# Reading a Nanobody Interface on Ribosome-Binding Factor A

The target is ribosome-binding factor A from an unclassified Candidatus Omnitrophota bacterium.

Target sequence, numbered sequentially from its first residue: MKRTDRVASQIMREVADIIQKEIKNPHLGFVTITSADVTPDLKLAKVYFSVLGDDQQKTDSHNALMHSGRFIRKQLAARLNMRYTPFLDFHIDASIEHVSKIDNILKKINDERKEDADID

Starting binder, a nanobody numbered the same way: EVQLQASGGGFVQPGGSLRLSCAASGSLFGIDGIGWFRQAPGKEREFVSAINLGPEERSYYADSVKGRFTISRDNSKNTVYLQMNSLRAEDTATYYCAPLKGVATAGELVYWGQGTQVTVSS

Predicted starting complex, target first:
Amino acid sequence: MKRTDRVASQIMREVADIIQKEIKNPHLGFVTITSADVTPDLKLAKVYFSVLGDDQQKTDSHNALMHSGRFIRKQLAARLNMRYTPFLDFHIDASIEHVSKIDNILKKINDERKEDADID
Amino acid sequence: EVQLQASGGGFVQPGGSLRLSCAASGSLFGIDGIGWFRQAPGKEREFVSAINLGPEERSYYADSVKGRFTISRDNSKNTVYLQMNSLRAEDTATYYCAPLKGVATAGELVYWGQGTQVTVSS
Repeated sequence: MKRTDRVASQIMREVADIIQKEIKNPHLGFVTITSADVTPDLKLAKVYFSVLGDDQQKTDSHNALMHSGRFIRKQLAARLNMRYTPFLDFHIDASIEHVSKIDNILKKINDERKEDADID
Repeated sequence: EVQLQASGGGFVQPGGSLRLSCAASGSLFGIDGIGWFRQAPGKEREFVSAINLGPEERSYYADSVKGRFTISRDNSKNTVYLQMNSLRAEDTATYYCAPLKGVATAGELVYWGQGTQVTVSS
């Protein structure tokens, strides 16, 4: 596993937790962090997400995340043991217009559970 | 642990109305909202409506149902309702309610319970 993949996975978890626990923006809707990519120099993280709602509510959630980006990055810096905390760039996952991506995520989780059961 | 039970489906003519109920048993701790989803035969499951359970109540609607469907909750009965008005044939589907977290990642599980059938036919 590449270092960038490990960092991206950690960023997904920490960013989701920061948003869930620390962001009190009434325009932020129901958000699923679907993936993250980190540049090889570890200076930028692209965080992809999907949002429930109509087009306006999706736009409102995207704007809320962008508005909170500096705060999220500051909180992320306190959680990562890195010399430089990547800048966060939030992107709506344009390939996910429906719940089908959530279903694919659930299938991936179930497959991981089978692998854990094989250990015993 | 929360269990959600959807009910209230039935047969209705186009233009008619139905009210679906999502009754919760068990604890709602750690759950930020309740959402309605639907799946028609041969189609992918799609989002319909959601409501947050926090002190500032907010409702969310897919574009296809906005203005026709209204989601609400009754805190005293631990129940969420979906009032469906001006029903159309394309609203025919099995409707499911599910718990929601405000922010989730790919590793988090979504529970679907059993659904309730809505059939809109002339």

Every structure and every outcome here is computed: a structure prediction model scores each interface, and no experiment has confirmed any of it.

## Trial 1: V103→A

What happens when V103, in the binder's CDR3 loop, is trimmed to alanine?

Prediction: the swap ranks far worse, and the starting design remains the incumbent. In that design, V103 packs against the target's A16, I19 and Q20, while its backbone H-bonds to Q20. The alanine variant gets no reliable pose, so its own contacts can't be read. A plausible reason is lost apolar bulk: alanine offers less surface to A16 and I19.

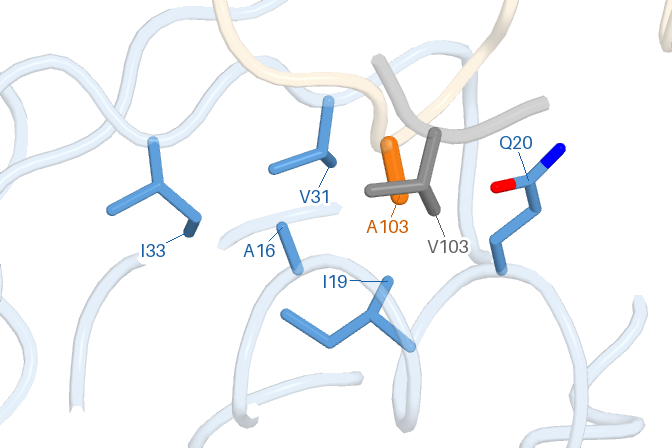
Close-up of V103→A with the target's A16, I19, Q20, V31 and I33; the old side chain is gray, the new one orange and the target's residues blue. Only one of the repeated predictions is pictured each time, with dashes for its possible hydrogen bonds; the text counts only contacts that most of the models share.

## Trial 2: A104→D

One residue along CDR3, what does an aspartate do in place of A104?

Prediction: binding is expected to weaken greatly, so the incumbent stays. A104 pairs backbone to backbone with V31 and I33, on a strand of the target. The model can't place the aspartate variant with confidence, so the fate of that pairing is unknown. The likely problem is charge: aspartate brings a negative, water-loving group to a spot where a small neutral residue sat close to the strand.

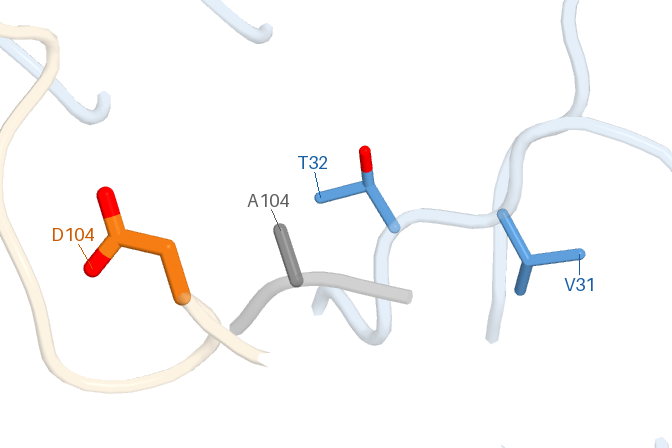
Close-up of A104→D, laid onto the earlier design's pose, with the target's V31 and T32.

## Trial 3: L100→G

L100 sits near the start of CDR3. What if its side chain is removed altogether?

Prediction: the glycine variant is far inferior by the score, and the incumbent is unchanged. L100 packs on the target's F30 and L52, two apolar side chains. Glycine has no side chain to offer them, which probably explains the drop, although the variant's pose is too uncertain to show what replaces the contact.

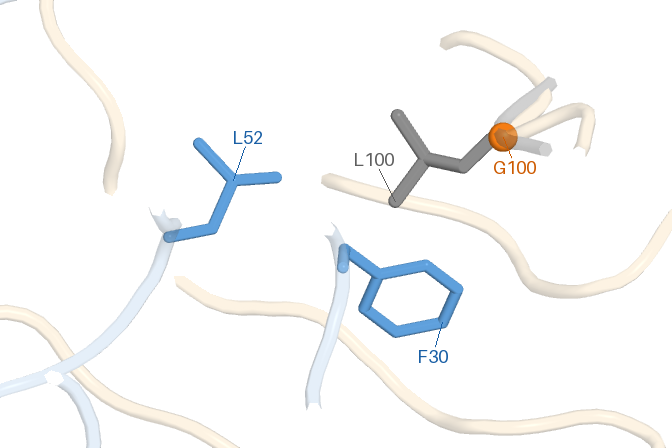
Close-up of L100→G, laid onto the earlier design's pose, with the target's F30 and L52.

## Trial 4: S59→T + L100→K + L109→M

Now three swaps arrive together: one in CDR2 (S59) and two in CDR3. Does a lysine serve at position 100?

Prediction: the trio is predicted to bind far worse, and the incumbent holds. Before the change, S59 H-bonds through its backbone to the target's Q57, L100 packs on F30 and L52, and L109 packs on L106. None of the new contacts can be trusted. Lysine's charge is a poor match for F30 and L52, so it may contribute, but the three effects can't be separated.

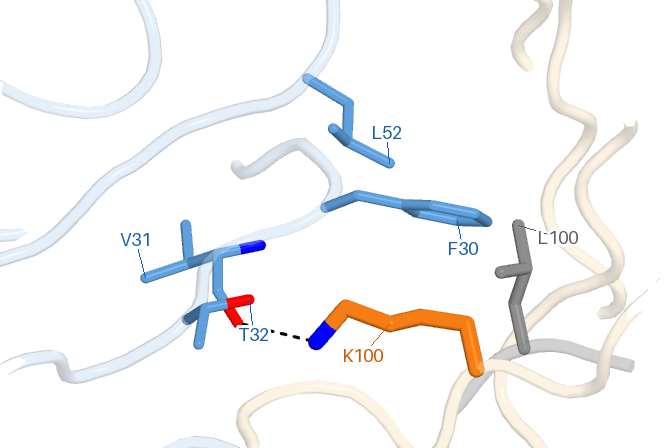
Close-up of L100→K with the target's F30, V31, T32 and L52.

## Trial 5: G33→T + S59→V + G102→I

What if two glycines, G33 in CDR1 and G102 in CDR3, gain side chains while S59 in CDR2 becomes valine?

Prediction: predicted affinity falls sharply, and the incumbent stays in place. G33 only grazes the target's F30. S59 and G102 both work through their backbones, the first H-bonding to Q57 and the second pairing with V31. A swap does not automatically erase a backbone bond, and here the model gives no dependable pose to check. The contacts therefore leave the cause open.

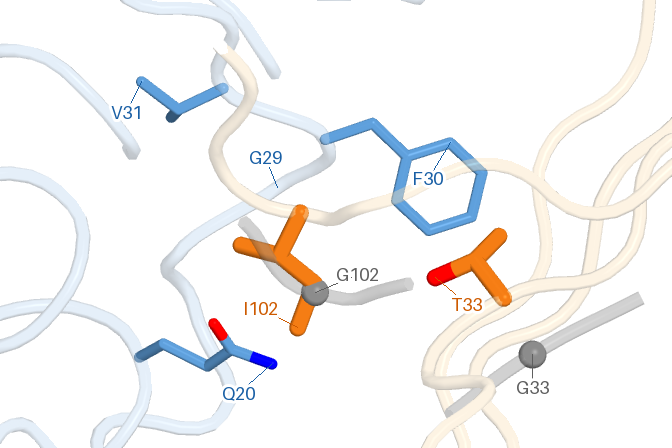
Close-up of G102→I and G33→T with the target's Q20, G29, F30 and V31.

## Trial 6: V103→A + A104→V + T105→L

V103→A returns, this time with two neighbors changed as well. Does the company matter?

Prediction: this trio ranks far better and becomes the incumbent. A103 still packs on the target's A16, I19 and Q20, though the backbone H-bond to Q20 is no longer seen. V104 keeps the backbone pairing with V31 and I33 and adds packing on T32. The largest change is at 105, where T105 made only light contact and L105 packs on M12, R13, A16 and I33. Elsewhere, the binder's A106 gains T34 and F47 loses G53.

The extra apolar surface of valine and leucine plausibly helps. V103→A failed alone, so the gain depends on its partners, but nothing here divides the credit between them.

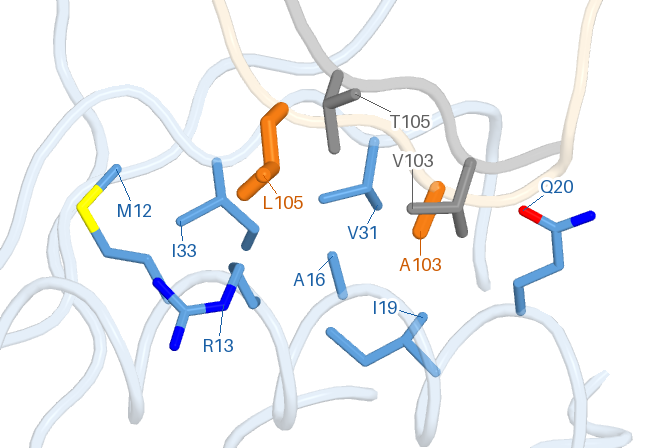
Close-up of V103→A and T105→L with the target's M12, R13, A16, I19, Q20, V31 and I33.

## Trial 7: G33→H + L100→M + E108→W

Can the improved design take a histidine in CDR1, plus a methionine and a tryptophan in CDR3?

Prediction: the combination is predicted to weaken binding severely, so the trial 6 design remains the incumbent. Of the three original residues, only L100 has a substantial contact, packing on the target's F30 and L52; G33 brushes F30 and E108 brushes I105. Methionine is apolar too, so lost greasiness is not an obvious culprit. With no trustworthy pose for the variant, the contacts don't explain the result.

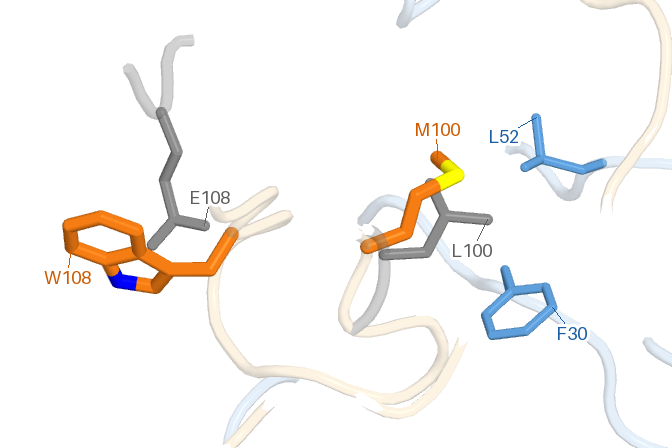
Close-up of L100→M and E108→W, laid onto the earlier design's pose, with the target's F30 and L52.

## Trial 8: A103→S

Serine is only slightly larger than alanine. Is it a harmless substitute at 103?

Prediction: no, it ranks far worse, and the incumbent stands. A103 packs on the target's A16, I19 and Q20. Serine adds a hydroxyl, and a polar group facing A16 and I19 is a reasonable suspect. The model settles on no clear pose, so this remains an inference.

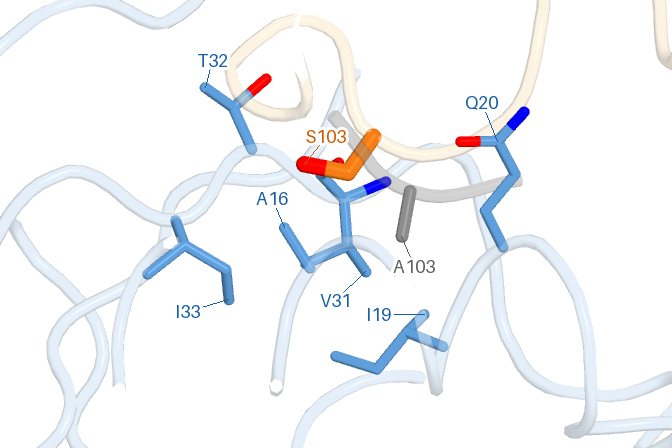
Close-up of A103→S with the target's A16, I19, Q20, V31, T32 and I33.

## Trial 9: N52→D + A103→I + L105→F

If apolar contact helps, do bulkier residues at 103 and 105 help more, with N52 in CDR2 becoming aspartate?

Prediction: the trio is far inferior by the score, and the incumbent is kept. I103 actually gains contacts, adding the target's V31 and I33 to A16, I19 and Q20, and D52 now packs on F30. But F105 keeps only R13 and A16, losing M12 and I33. The whole pose shifts, and the binder's A50 loses F30 while A106 loses T34. Perhaps the added bulk fits poorly, though the swaps can't be judged singly. More contacts at one residue need not mean a better interface.

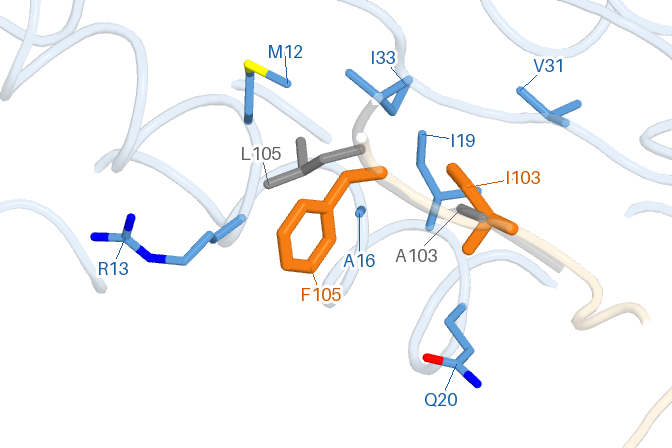
Close-up of L105→F and A103→I with the target's M12, R13, A16, I19, Q20, V31 and I33.

## Trial 10: G102→K

G102 has no side chain. What does a lysine find there?

Prediction: predicted affinity increases plainly, and this design becomes the incumbent. G102 offered only its backbone pairing with the target's V31. K102 keeps that pairing, and its backbone also H-bonds to Q20. Its side chain packs on Q20 and L28 and H-bonds to the backbone of L28. A long, polar-tipped side chain probably suits this spot because it can make both kinds of contact. As the only swap, it earns the credit.

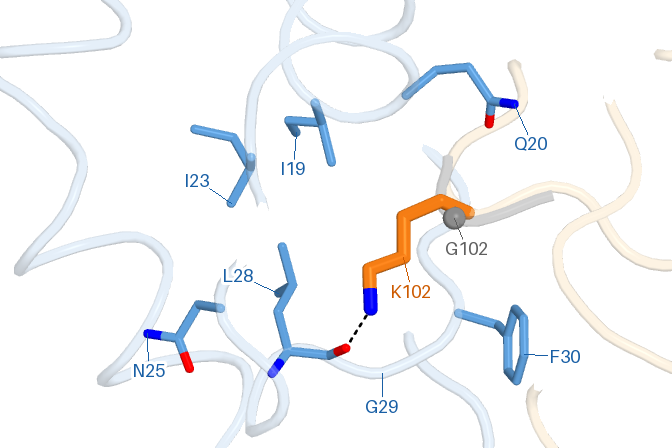
Close-up of G102→K with the target's I19, Q20, I23, N25, L28, G29 and F30.

## Trial 11: I51→V + V104→P + L109→F

What does a proline do at 104, beside a target strand, when I51 in CDR2 and L109 in CDR3 change too?

Prediction: the trio ranks worse, and the trial 10 design remains the incumbent. P104 still packs on the target's T32 and pairs with I33, but its backbone bond to V31 is gone. F109 gives up N104 and I105 for a faint touch on the target's K108, while V51 grazes F30 as I51 did. The pose also moves: the binder's R58 loses its H-bond to H27, K102 its packing on Q20, and A50 its packing on F30, which N52 picks up. Proline is generally a poor partner in strand pairing, a likely but unisolated factor.

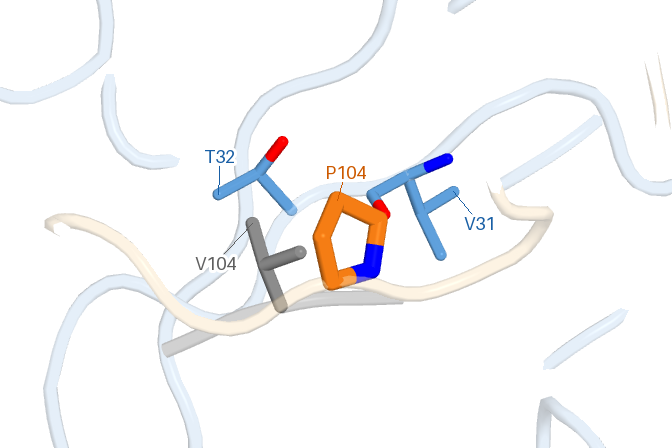
Close-up of V104→P with the target's V31 and T32.

## Trial 12: L28→T + A103→V + L109→P

Valine returns to 103, with L28 in CDR1 and L109 in CDR3 also swapped. Where does this land?

Prediction: it scores about level with the incumbent, which is retained. V103 keeps A16, I19 and the backbone H-bond to Q20, and adds the target's V31 and I33. P109 loses N104 and I105, keeping a slight touch on L106. Position 28 has no steady contact before or after. A gain at 103 may offset a loss at 109, but the trial can't show that.

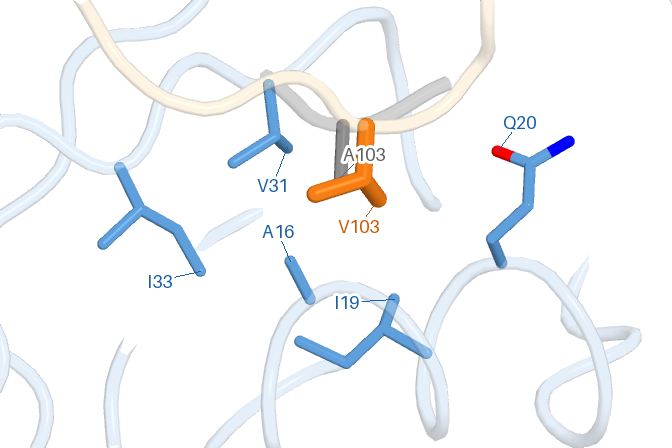
Close-up of A103→V with the target's A16, I19, Q20, V31 and I33.

## Trial 13: E108→D

Does shortening an acidic side chain in CDR3 matter?

Prediction: hardly at all; predicted binding is essentially unchanged, and the incumbent stays. E108 merely grazes the target's I102, and D108 has no steady contact. The pose shifts a little, costing the binder's V110 its packing on I102. The charge is preserved and little contact was at stake, which fits a neutral result.

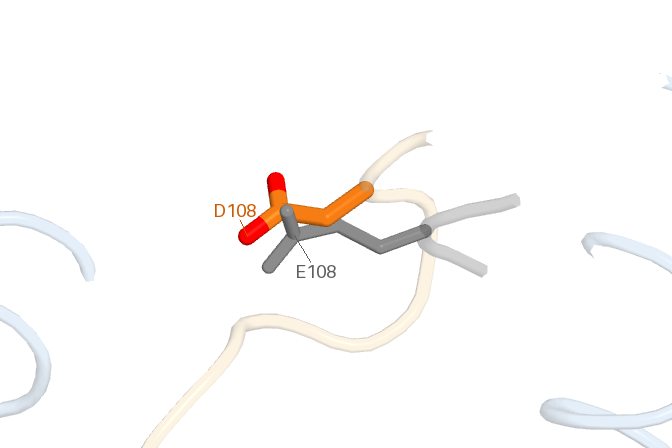
Close-up of E108→D, with no target residue close enough to be drawn.

## Trial 14: A106→V

Is there anything to win from a larger apolar residue at 106, in CDR3?

Prediction: the score barely moves, and the incumbent is kept. Both A106 and V106 pair through the backbone with the target's I33 and pack on T34. Valine's extra bulk brings no new contact partner, consistent with the tie.

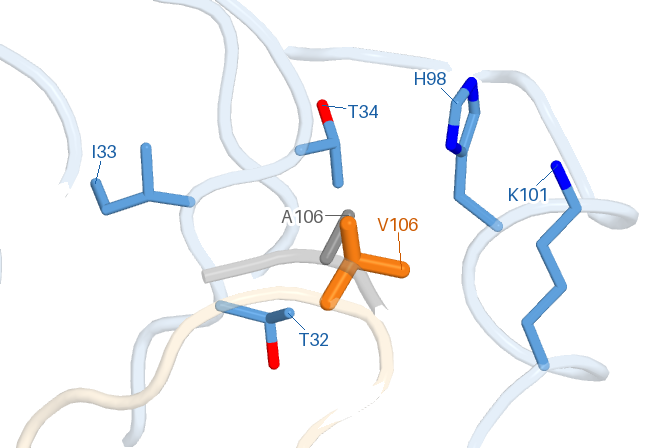
Close-up of A106→V with the target's T32, I33, T34, H98 and K101.

## Trial 15: D32→E + L100→Y + A103→V

What if D32 in CDR1 grows by one carbon, L100 becomes aromatic and 103 takes valine again?

Prediction: the trio is predicted to bind far worse, leaving the incumbent in place. E32 loses the H-bond D32 made to the target's Q20. Y100 keeps F30 and L52 and adds I102, and V103 makes the same contacts as in trial 12. Elsewhere, the binder's Y61 loses its backbone pairing with D54 and A50 loses F30, though N52 gains it. Valine was tolerated in trial 12, so suspicion leans towards the other two swaps, without separating them.

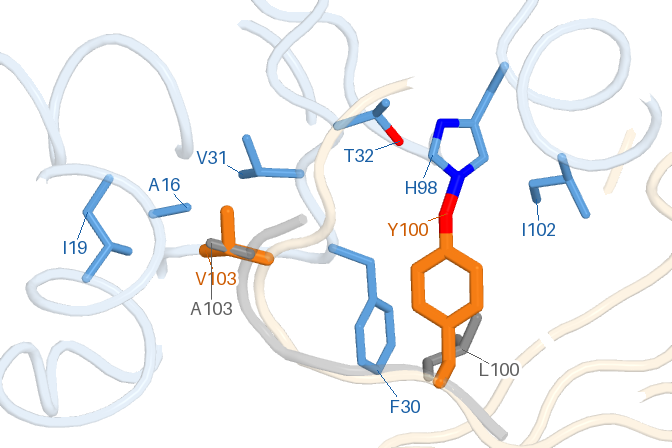
Close-up of A103→V and L100→Y with the target's A16, I19, F30, V31, T32, H98 and I102.

## What this target wants from a binder

The overall best is the trial 10 design, which carries G102→K, V103→A, A104→V and T105→L and ranks far better than the start.

Final binder: EVQLQASGGGFVQPGGSLRLSCAASGSLFGIDGIGWFRQAPGKEREFVSAINLGPEERSYYADSVKGRFTISRDNSKNTVYLQMNSLRAEDTATYYCAPLKKAVLAGELVYWGQGTQVTVSS

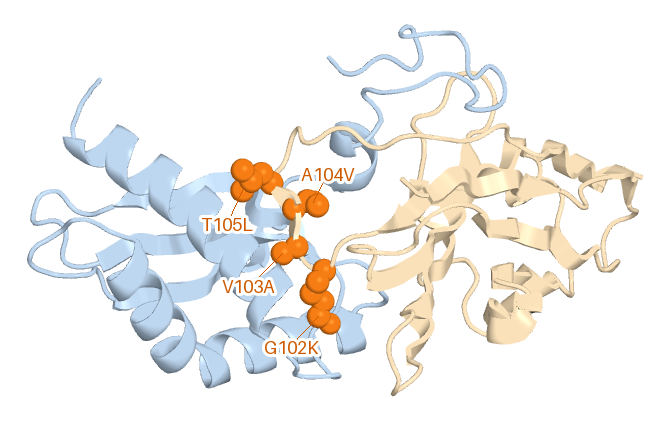
The whole final complex, with the target pale blue, the binder pale orange and the side chains that differ from the start as orange spheres.

The predictions favor a CDR3 that runs along the target's V31–T34 strand and presses apolar side chains against its helices. Position 100 favors leucine against F30 and L52: glycine fails alone, and lysine, methionine and tyrosine all sit in losing combinations. Position 102 favors lysine, which reaches Q20 and L28.

Position 103 favors a small apolar residue, but context matters. Alanine fails in the original loop and works beside V104 and L105, where valine is also tolerated in one combination. Serine is best avoided there, and isoleucine is doubtful. At 104, valine belongs to the winning trio, aspartate fails alone in the original loop, and proline is suspect. At 105, leucine is the favored choice against M12, R13, A16 and I33, with phenylalanine in doubt.

Positions 106 and 108 look forgiving of the conservative swaps tried. Around the edge, the binder's K66 forms a salt bridge with the target's D54, and its D32 H-bonds to Q20; both seem worth keeping. The binder's D63 sits near the like-charged D54 and D55, an untested place to look next.